# Minibinder design against a Methylobacterium acetyltransferase

The target was a GNAT family acetyltransferase from Methylobacterium, possibly a single domain of the full protein. Its binding site combined an exposed strand edge with a neighbouring helix rich in charged side chains.

Target sequence: MTASTITISTEADAAAKIVEDGLNAFNALHNGPDPTKPVWFICRDDQGTVLGGLQGFIQWDWFAIAMLWVREEHRGQGIGTRLLTEAEQEARKRGCIKFRLGTMTFQAPEFYKRFGYVEIGRMDDLPPGHSYIWMTKILPA

The starting design was a 63-residue minibinder with four strands: SIEGLEKLFTITIIFYDDDGDYTVIEITMYRISDDRYLLLRQYYDKNGNLIDVEIEEIYKEIN

Predicted starting complex, target first:
């Protein structure tokens, strides 16, 4: 009888795909194929210079904001507002009425609060001395 | 452009989806008054064809 050995490693190339595919197949039994669609909104000036951007994901009737960043020298000029508003408008056209994000407390939680996002939870000391907070915004159906 | 209104800025936002297609949104904001603005959106497909136009009035909230 040969004893079984469990090996744990930090490398996950092909093995990571097997694990991911297994989870995706399991999840599909409950919610159908993963409909997640990544989208980008890139703001440029008339010279083509990238001024900032927003990355989001459309997932059922949720829109997740993964990144929002504006060049430091261009902040305070409404670019972040335009990126967020345009992303929310496009997500609504595609059926999203629920919006979510995570942000660290030193980033811009007050910015999102001005647009109707509310904190629903947080983890302290992520990073050390700060907090990571989750925020949502739910529009009427 | 909209005649008689102060143009504040023109920027382009490019919306990319995951299949390599994209839409160009040219956004021009005009001031109507101290707390009222007009936003013009012109949508172009990747071939440069104008495919939609939207106009929205925006207010600063006072609280």
């Amino acid at each position: 009888m040969t004893a079984s050995t469990i090996t744990i490693s930090t490398e996950a190339d092909a093995a990571a795909k097997i694990v991911e595919d297994g989870l995706n197949a399991f999840n599909a039994l409950h919610n159908g194929p993963d409909p997640t669609k990544p989208v980008w909104f890139i703001c440029r000036d008339d010279q083509g210079t990238v001024l900032g951007g927003l990355q989001g994901f459309i997932q059922w009737d949720w829109f997740a904001i993964a990144m929002l960043w504006v060049r430091e020298e261009h902040r305070g000029q409404g670019i972040g507002t335009r990126l967020l508003t345009e992303a929310e408008q496009e997500a609504r056209k595609r059926g999203c009425i629920k919006f979510r994000l995570g942000t660290m407390t030193f980033q811009a939680p007050e910015f999102y609060k001005r647009f109707g996002y509310v904190e629903i939870g947080r983890m302290d000391d992520l990073p050390p001395g700060h907090s990571y907070i989750w925020m949502t915004k739910i529009l009427p159906a | 452009s909209i005649e008689g209104l102060e143009k504040l800025f023109t920027i382009t936002i490019i919306f990319y989806d995951d299949d390599g297609d994209y839409t160009v949104i040219e956004i021009t904001m005009y001031r109507i008054s101290d707390d009222r603005y007009l936003l013009l959106r012109q949508y172009y497909d990747k071939n440069g064809n104008l495919i939609d136009v939207e106009i929205e009035e925006i207010y600063k909230e006072i609280n």

All structures and outcomes here were computed, not measured, with effects on binding estimated from modelled interfaces. Each mutant was made from, and compared with, the best design so far, called the baseline. Mutations always refer to the binder.

At the start, binder strand 1 and the following loop rested on target Val39, Phe41, Cys43 and the helix. The other binder strands met that helix at target Arg82, Glu86, Gln89 and Lys93.

## The strand edge and the neighbouring helix

The first mutant carried I14Y, on strand 1, where isoleucine only grazed target Trp40. It was predicted to be an improvement and became the baseline. Binder Tyr14 lay against target Trp40 and Ile42, made a backbone hydrogen bond with Trp40 and hydrogen-bonded to Arg44. Binder Thr12 and Tyr16 also gained hydrogen bonds, to target Arg44 and Pro38 respectively. A broad ring with a polar tip probably suited this patch of hydrophobic side chains bordered by arginine.

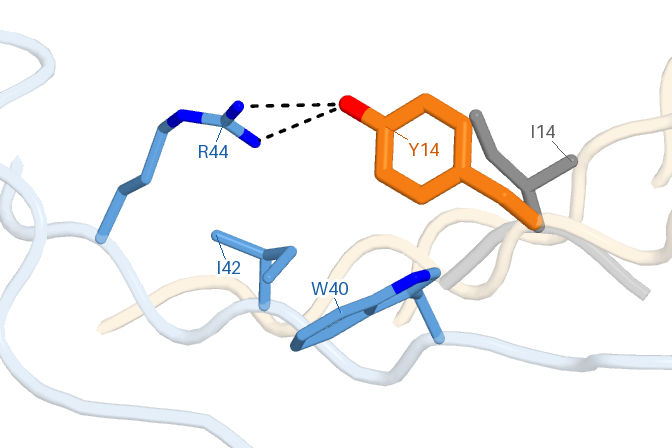
I14Y beside target Trp40, Ile42 and Arg44, with the old binder laid onto the new pose (old side chain gray, new one orange, target residues blue). Dashes in these pictures mark polar contacts in a single prediction; some don't hold up in repeat predictions, and the text doesn't count them.

Y14I restored the isoleucine, while D18V replaced a loop aspartate that formed a salt bridge with target Lys37. With both, the binder was expected to bind far less avidly, and the baseline stood. No reliable pose emerged. Giving up the tyrosine plausibly contributed, but its effect could not be separated from that of the lost charge.

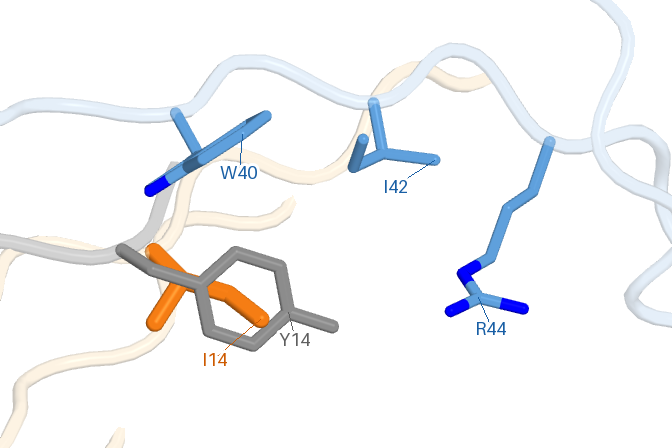
Y14I with target Trp40, Ile42 and Arg44.

I27V shortened a strand 2 residue resting on target Glu86, and I55L altered a strand 4 residue with no lasting target contact. Placed in the baseline, the pair shifted predicted binding favorably, and both were kept. Binder Val27 still met target Glu86, Leu55 stayed off the interface, and binder Ile13 lost contact with target Glu90. These contacts did not explain the gain.

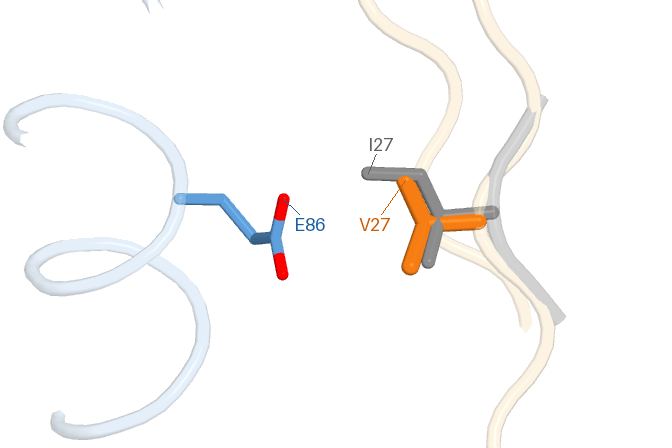
I27V next to target Glu86.

Y16L changed a loop tyrosine that leaned on target Pro38 and shared a backbone hydrogen bond with it. Following this mutation, the binder was predicted to bind about as strongly as before, so tyrosine stayed. Leucine preserved both interactions, suggesting that neither needed an aromatic ring.

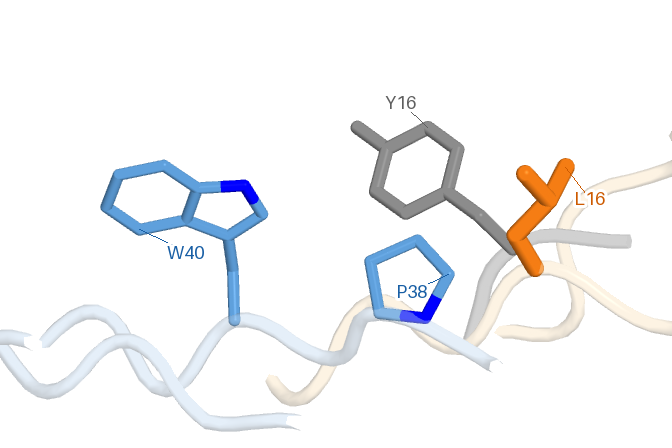
Y16L with target Pro38 and Trp40.

Y14W enlarged the residue contacting target Trp40, Ile42 and Arg44, and I25K put a charge on strand 2, where isoleucine brushed target Glu90. The pair was a large predicted setback and was dropped. Binder Trp14 kept the backbone bond and the contact with target Ile42, but lost the Trp40 packing and the Arg44 hydrogen bond. Binder Tyr16 also let go of target Pro38. The new lysine formed salt bridges with target Glu86 and Glu90 but sat near target Lys93. Either a loosened strand edge or charge repulsion could have outweighed those bridges.

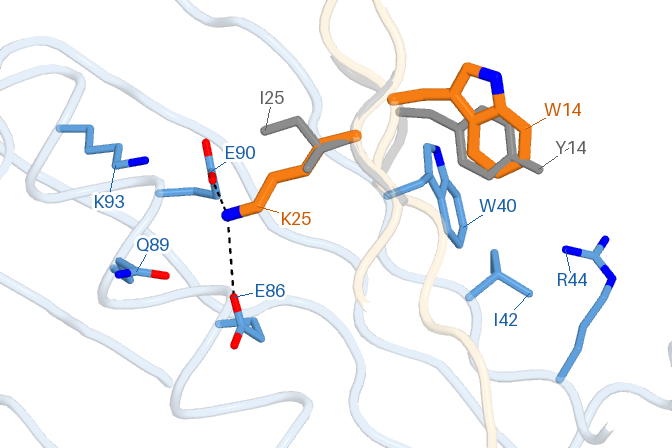
Y14W and I25K among target Trp40, Ile42, Arg44, Glu86, Glu90 and Lys93.

V27A further trimmed the side chain lying on target Glu86. With it, the binder was expected to bind much as before, and valine was retained. Alanine hardly reached Glu86, while binder Met29 gained contact with target Arg82 and binder Tyr43 hydrogen-bonded to target Glu90. Bulk at position 27 seemed to matter little.

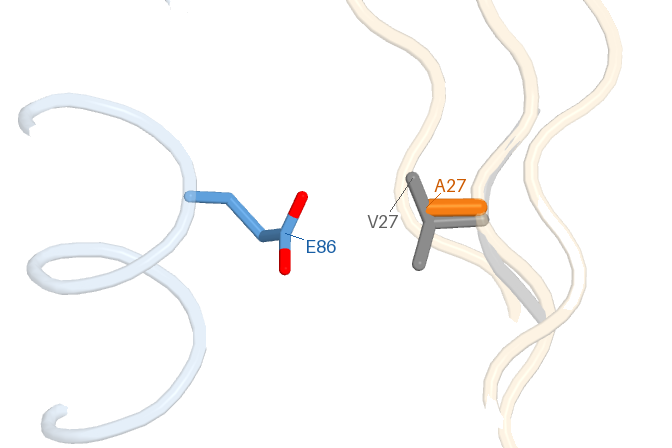
V27A next to target Glu86.

## The helix face and its flanks

F9H replaced a strand 1 phenylalanine nestled against target Cys43, Ile79 and Arg82. In the baseline, it left computed binding about where it was and was not adopted. Histidine made no stable contact, and the pose moved. The backbone bond to target Arg44 passed from binder Thr10 to Thr12, and binder Ile11 traded target Phe41 and Cys43 for Ile79. This rearrangement may have offset the lost packing.

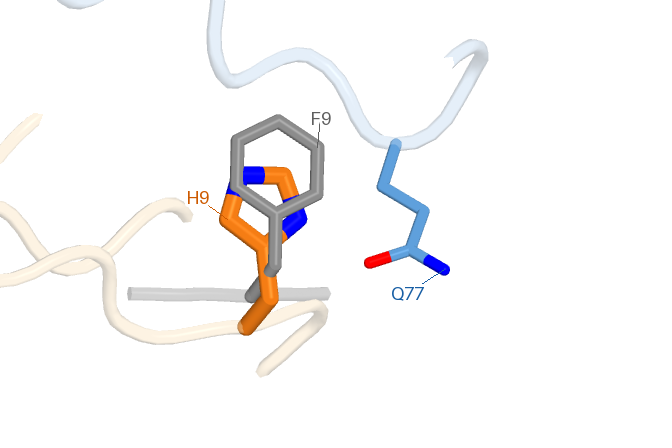
F9H near target Gln77, with the old binder laid onto the new pose.

F9Y added a hydroxyl to the same phenylalanine, alongside G20L in a loop and M29K on strand 2, two positions without steady target contacts. Following these mutations, the binder was predicted to bind more strongly, and all three entered the baseline. Binder Tyr9 kept the old ring's partners, Leu20 reached target Arg94, and binder Lys29 remained unengaged. Binder Asp17 gained a salt bridge to target Arg94, while binder Asp18 lost its bridge to target Lys37. Better engagement of Arg94 was a possible cause, though no mutation was isolated.

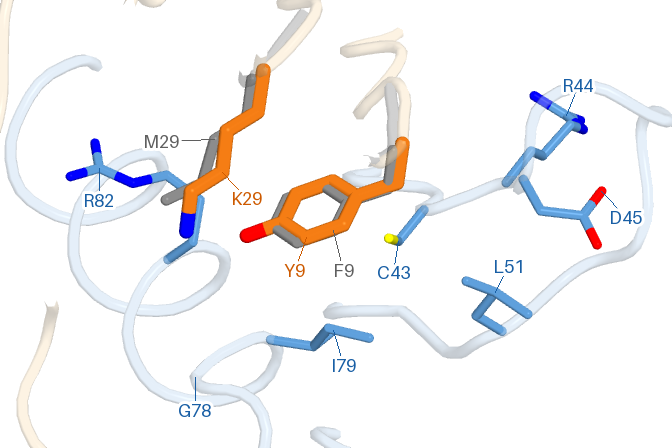
F9Y and M29K with target residues including Cys43, Arg44, Ile79 and Arg82.

L20Q replaced the leucine resting on target Arg94. R41A removed a strand 3 arginine that formed a salt bridge with target Glu86 and a hydrogen bond with Gln89, despite lying near target Arg82. Together they were a large setback in the predictions and were discarded. Binder Gln20 had no steady partner, and Ala41 scarcely reached target Glu86. Losing two holds on the helix probably accounted for the drop.

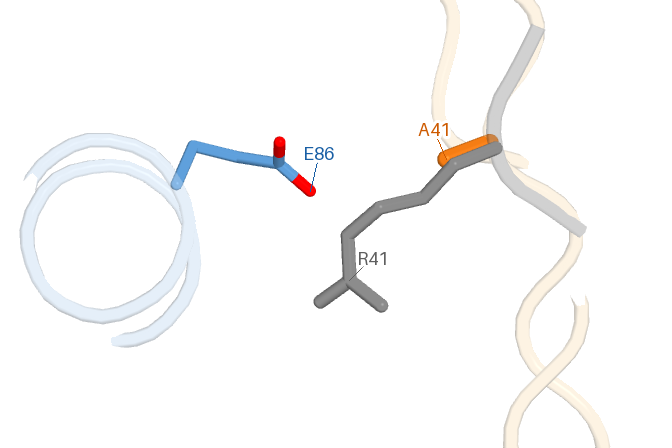
R41A near target Glu86, with the old binder laid onto the new pose.

R41E alone reversed the charge of the arginine paired with target Glu86. With it, the binder was expected to bind less avidly, so arginine stayed. The glutamate lost the bonds to target Glu86 and Gln89 and placed a negative charge beside Glu86. This suggested that complementing that acid mattered more than avoiding target Arg82.

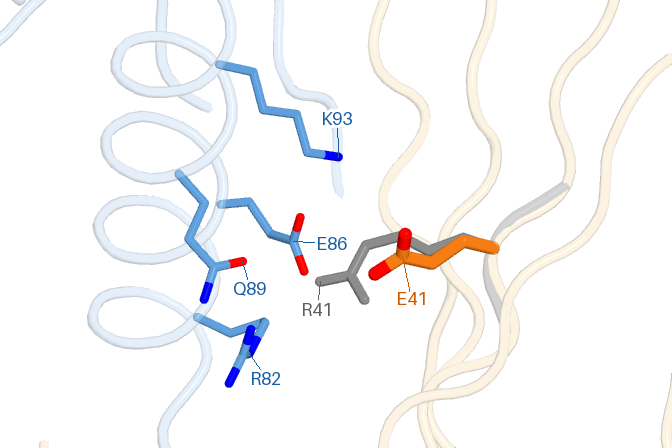
R41E among target Arg82, Glu86, Gln89 and Lys93.

I25L moved the branch point of the strand 2 side chain that skimmed target Glu90. Introduced into the baseline, it shifted modelled binding unfavorably and was rejected. Leucine touched Glu90 just as lightly, but binder Ile13 lost contact with that residue and binder Asp17 lost its salt bridge to target Arg94. Isoleucine, being beta-branched, favors strands and may have held the nearby residues in better positions.

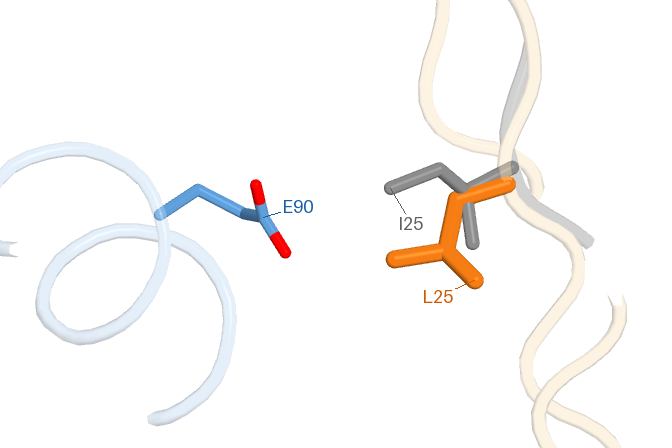
I25L next to target Glu90.

D17N neutralized a loop aspartate that bridged target Lys37 and Arg94. It came with L39A, at a strand 3 leucine lying on target Arg82, and E56D, at a strand 4 glutamate grazing target Gln89. Afterwards the binder was predicted to bind more weakly, and none was kept. Binder Asn17 touched target Pro38 in place of its salt bridges, and the other two residues made no stable contact. Binder Tyr9 also left target Cys43 and Ile79. Lost charge pairing and lost packing could both have contributed.

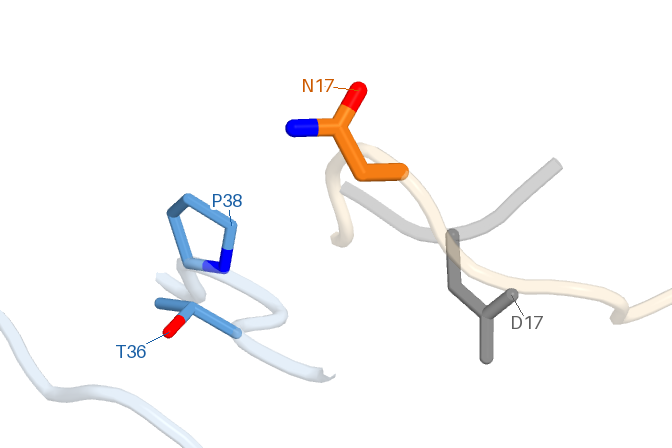
D17N near target Thr36 and Pro38, with the old binder laid onto the new pose.

## The binder's loop and tail

F15T replaced a loop phenylalanine set against target Val39 and Glu90. E61D shortened a tail glutamate that touched target Thr81 and formed a salt bridge with Arg82. The pair was a predicted improvement and was carried forward. Binder Thr15 made a backbone hydrogen bond to target Arg94, and binder Asp61 kept the old contacts while adding target Gly78. Binder Tyr16, Tyr22 and Ile62 gained contacts with target Trp40, Glu90 and Phe115, respectively. Either smaller side chain may have let its segment settle closer.

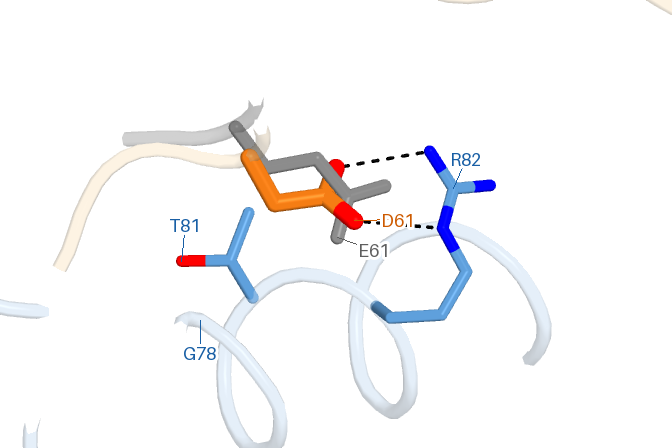
E61D beside target Gly78, Thr81 and Arg82.

Y59D changed a strand 4 tyrosine with no steady target partner. I62D replaced a tail isoleucine that touched target Phe115 and made a backbone hydrogen bond to Thr81. With both, the binder was expected to bind much as before, and the baseline was unchanged. Binder Asp59 stayed off the interface, and Asp62 kept the backbone bond but lost target Phe115, a contact that therefore seemed dispensable.

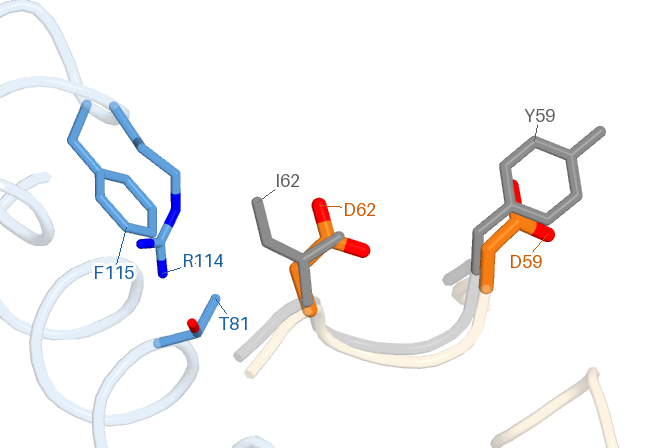
I62D and Y59D with target Thr81, Arg114 and Phe115.

Y16D replaced the loop ring lying on target Pro38 and Trp40, and I58E changed a strand 4 isoleucine just within reach of target Arg82. Added to the baseline, they shifted predicted binding unfavorably and were set aside. Binder Asp16 only brushed target Lys37 and Pro38. Binder Glu58 gained a salt bridge with target Arg82, but binder Asp61 lost target Gly78 and Thr81. The new bridge apparently did not repay the lost packing.

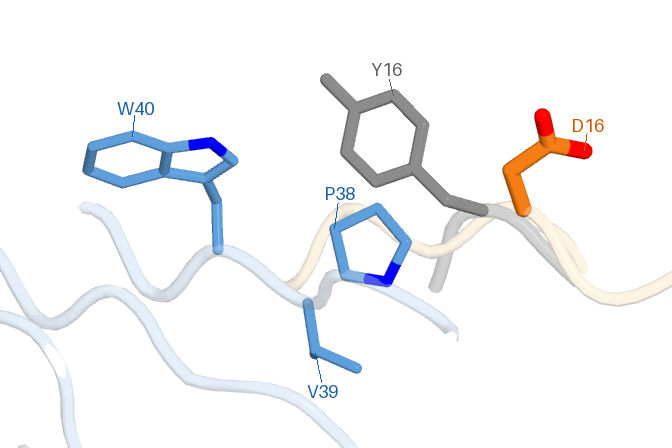
Y16D beside target Pro38, Val39 and Trp40.

Q42K altered a strand 3 residue without stable target contacts, while I62D again replaced the isoleucine by target Thr81 and Phe115. Following these mutations, computed binding was about as strong as before, and neither was adopted. Binder Lys42 found no partner, Asp62 only skimmed target Thr81, and binder Asp17 lost its bridge to target Lys37. New contacts between binder Thr15 and target Glu90 may have compensated.

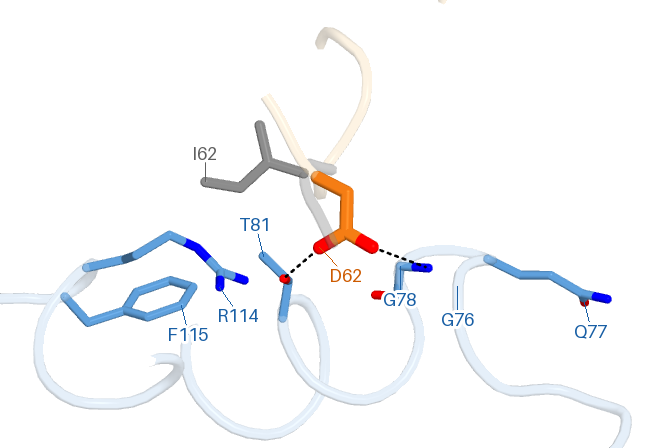
I62D with target Gly76, Gln77, Gly78, Thr81, Arg114 and Phe115.

## The binder's sheet and its margins

I11E put a charge on strand 1, where isoleucine sat among target Phe41, Cys43, Arg82 and Leu83. Y14G removed the ring on target Trp40 and Ile42, and R41T replaced the partner of target Glu86 and Gln89. The combination was a large predicted setback and was discarded. No dependable pose was obtained. Burying an acid, stripping the strand edge and breaking a salt bridge were all plausible causes.

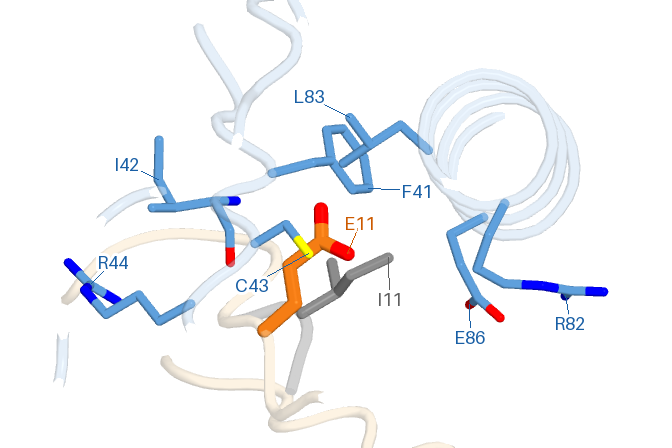
I11E near target Phe41, Cys43, Arg82 and Leu83, with the mutant laid onto the earlier design's pose.

T23S and S33T on strand 2, with N47D in a loop, changed residues that had no regular contact with the target. With them, the binder was expected to bind about as before, and they were not retained. The replacements were equally unengaged, which probably explained the result, although the binder's tail lost contacts with target Gly76, Gln77 and Phe115.

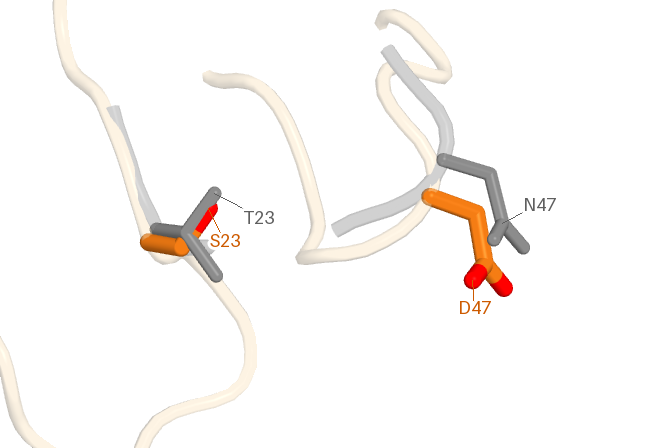
T23S and N47D, with no target residue close enough to be drawn.

I13M replaced a strand 1 isoleucine resting on target Phe41, and I58F enlarged the residue grazing target Arg82. Placed in the baseline, they shifted predicted binding sharply for the worse and were dropped. Binder Met13 touched target Phe41 and Glu90, and binder Phe58 lay against target Arg82. However, binder Tyr16 lost target Pro38 and Trp40, and binder Asp61 lost target Thr81. The longer side chains may have nudged the loop and tail out of place.

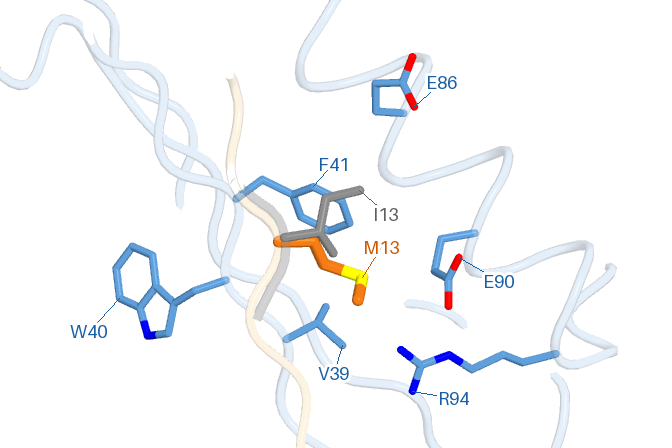
I13M among target Val39, Trp40, Phe41, Glu86, Glu90 and Arg94.

## The whole interface

The best design carried F9Y, I14Y, F15T, G20L, I27V, M29K, I55L and E61D. It was predicted to bind far better than the start, and its interface was modelled with confidence.

Final sequence: SIEGLEKLYTITIYTYDDDLDYTVIEVTKYRISDDRYLLLRQYYDKNGNLIDVELEEIYKDIN

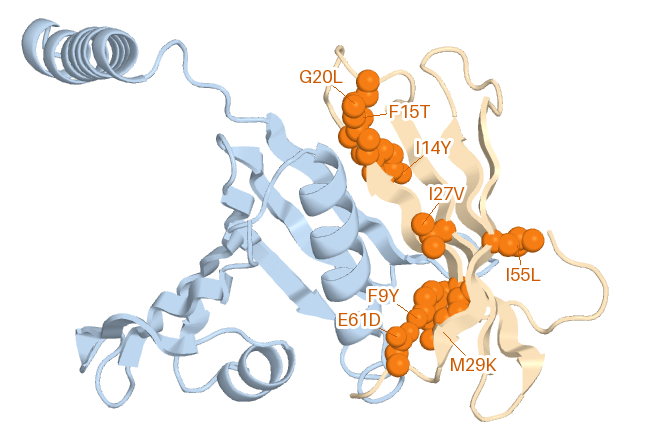
The final complex, with the target pale blue, the binder pale orange and side chains that differ from the start as orange spheres.

The predictions favored a binder that extended the target's sheet, pairing the backbones of binder residues 10, 12 and 14 with target Arg44, Ile42 and Trp40. Tyrosine at binder position 14 had the clearest support as a single gain. The best design also kept isoleucines at 11 and 13 against target Phe41 and a ring at 9, although histidine was tolerated there. Position 16 accepted tyrosine or leucine.

Along the helix, the predictions favored binder Arg41 opposite target Glu86, isoleucine at 25 and a small hydrophobic residue at 27. Binder Leu20 by target Arg94, binder Asp17 by target Lys37, and binder Leu39 and Asp61 by target Arg82 were supported only by combined mutations.

The predictions argued against an acid at binder position 41 and leucine at 25. Less directly, they disfavored acids at 11 or 16, replacing Tyr14, and longer side chains at 13 and 58 together. An added salt bridge brought no predicted benefit when packing along the strand edge was lost with it.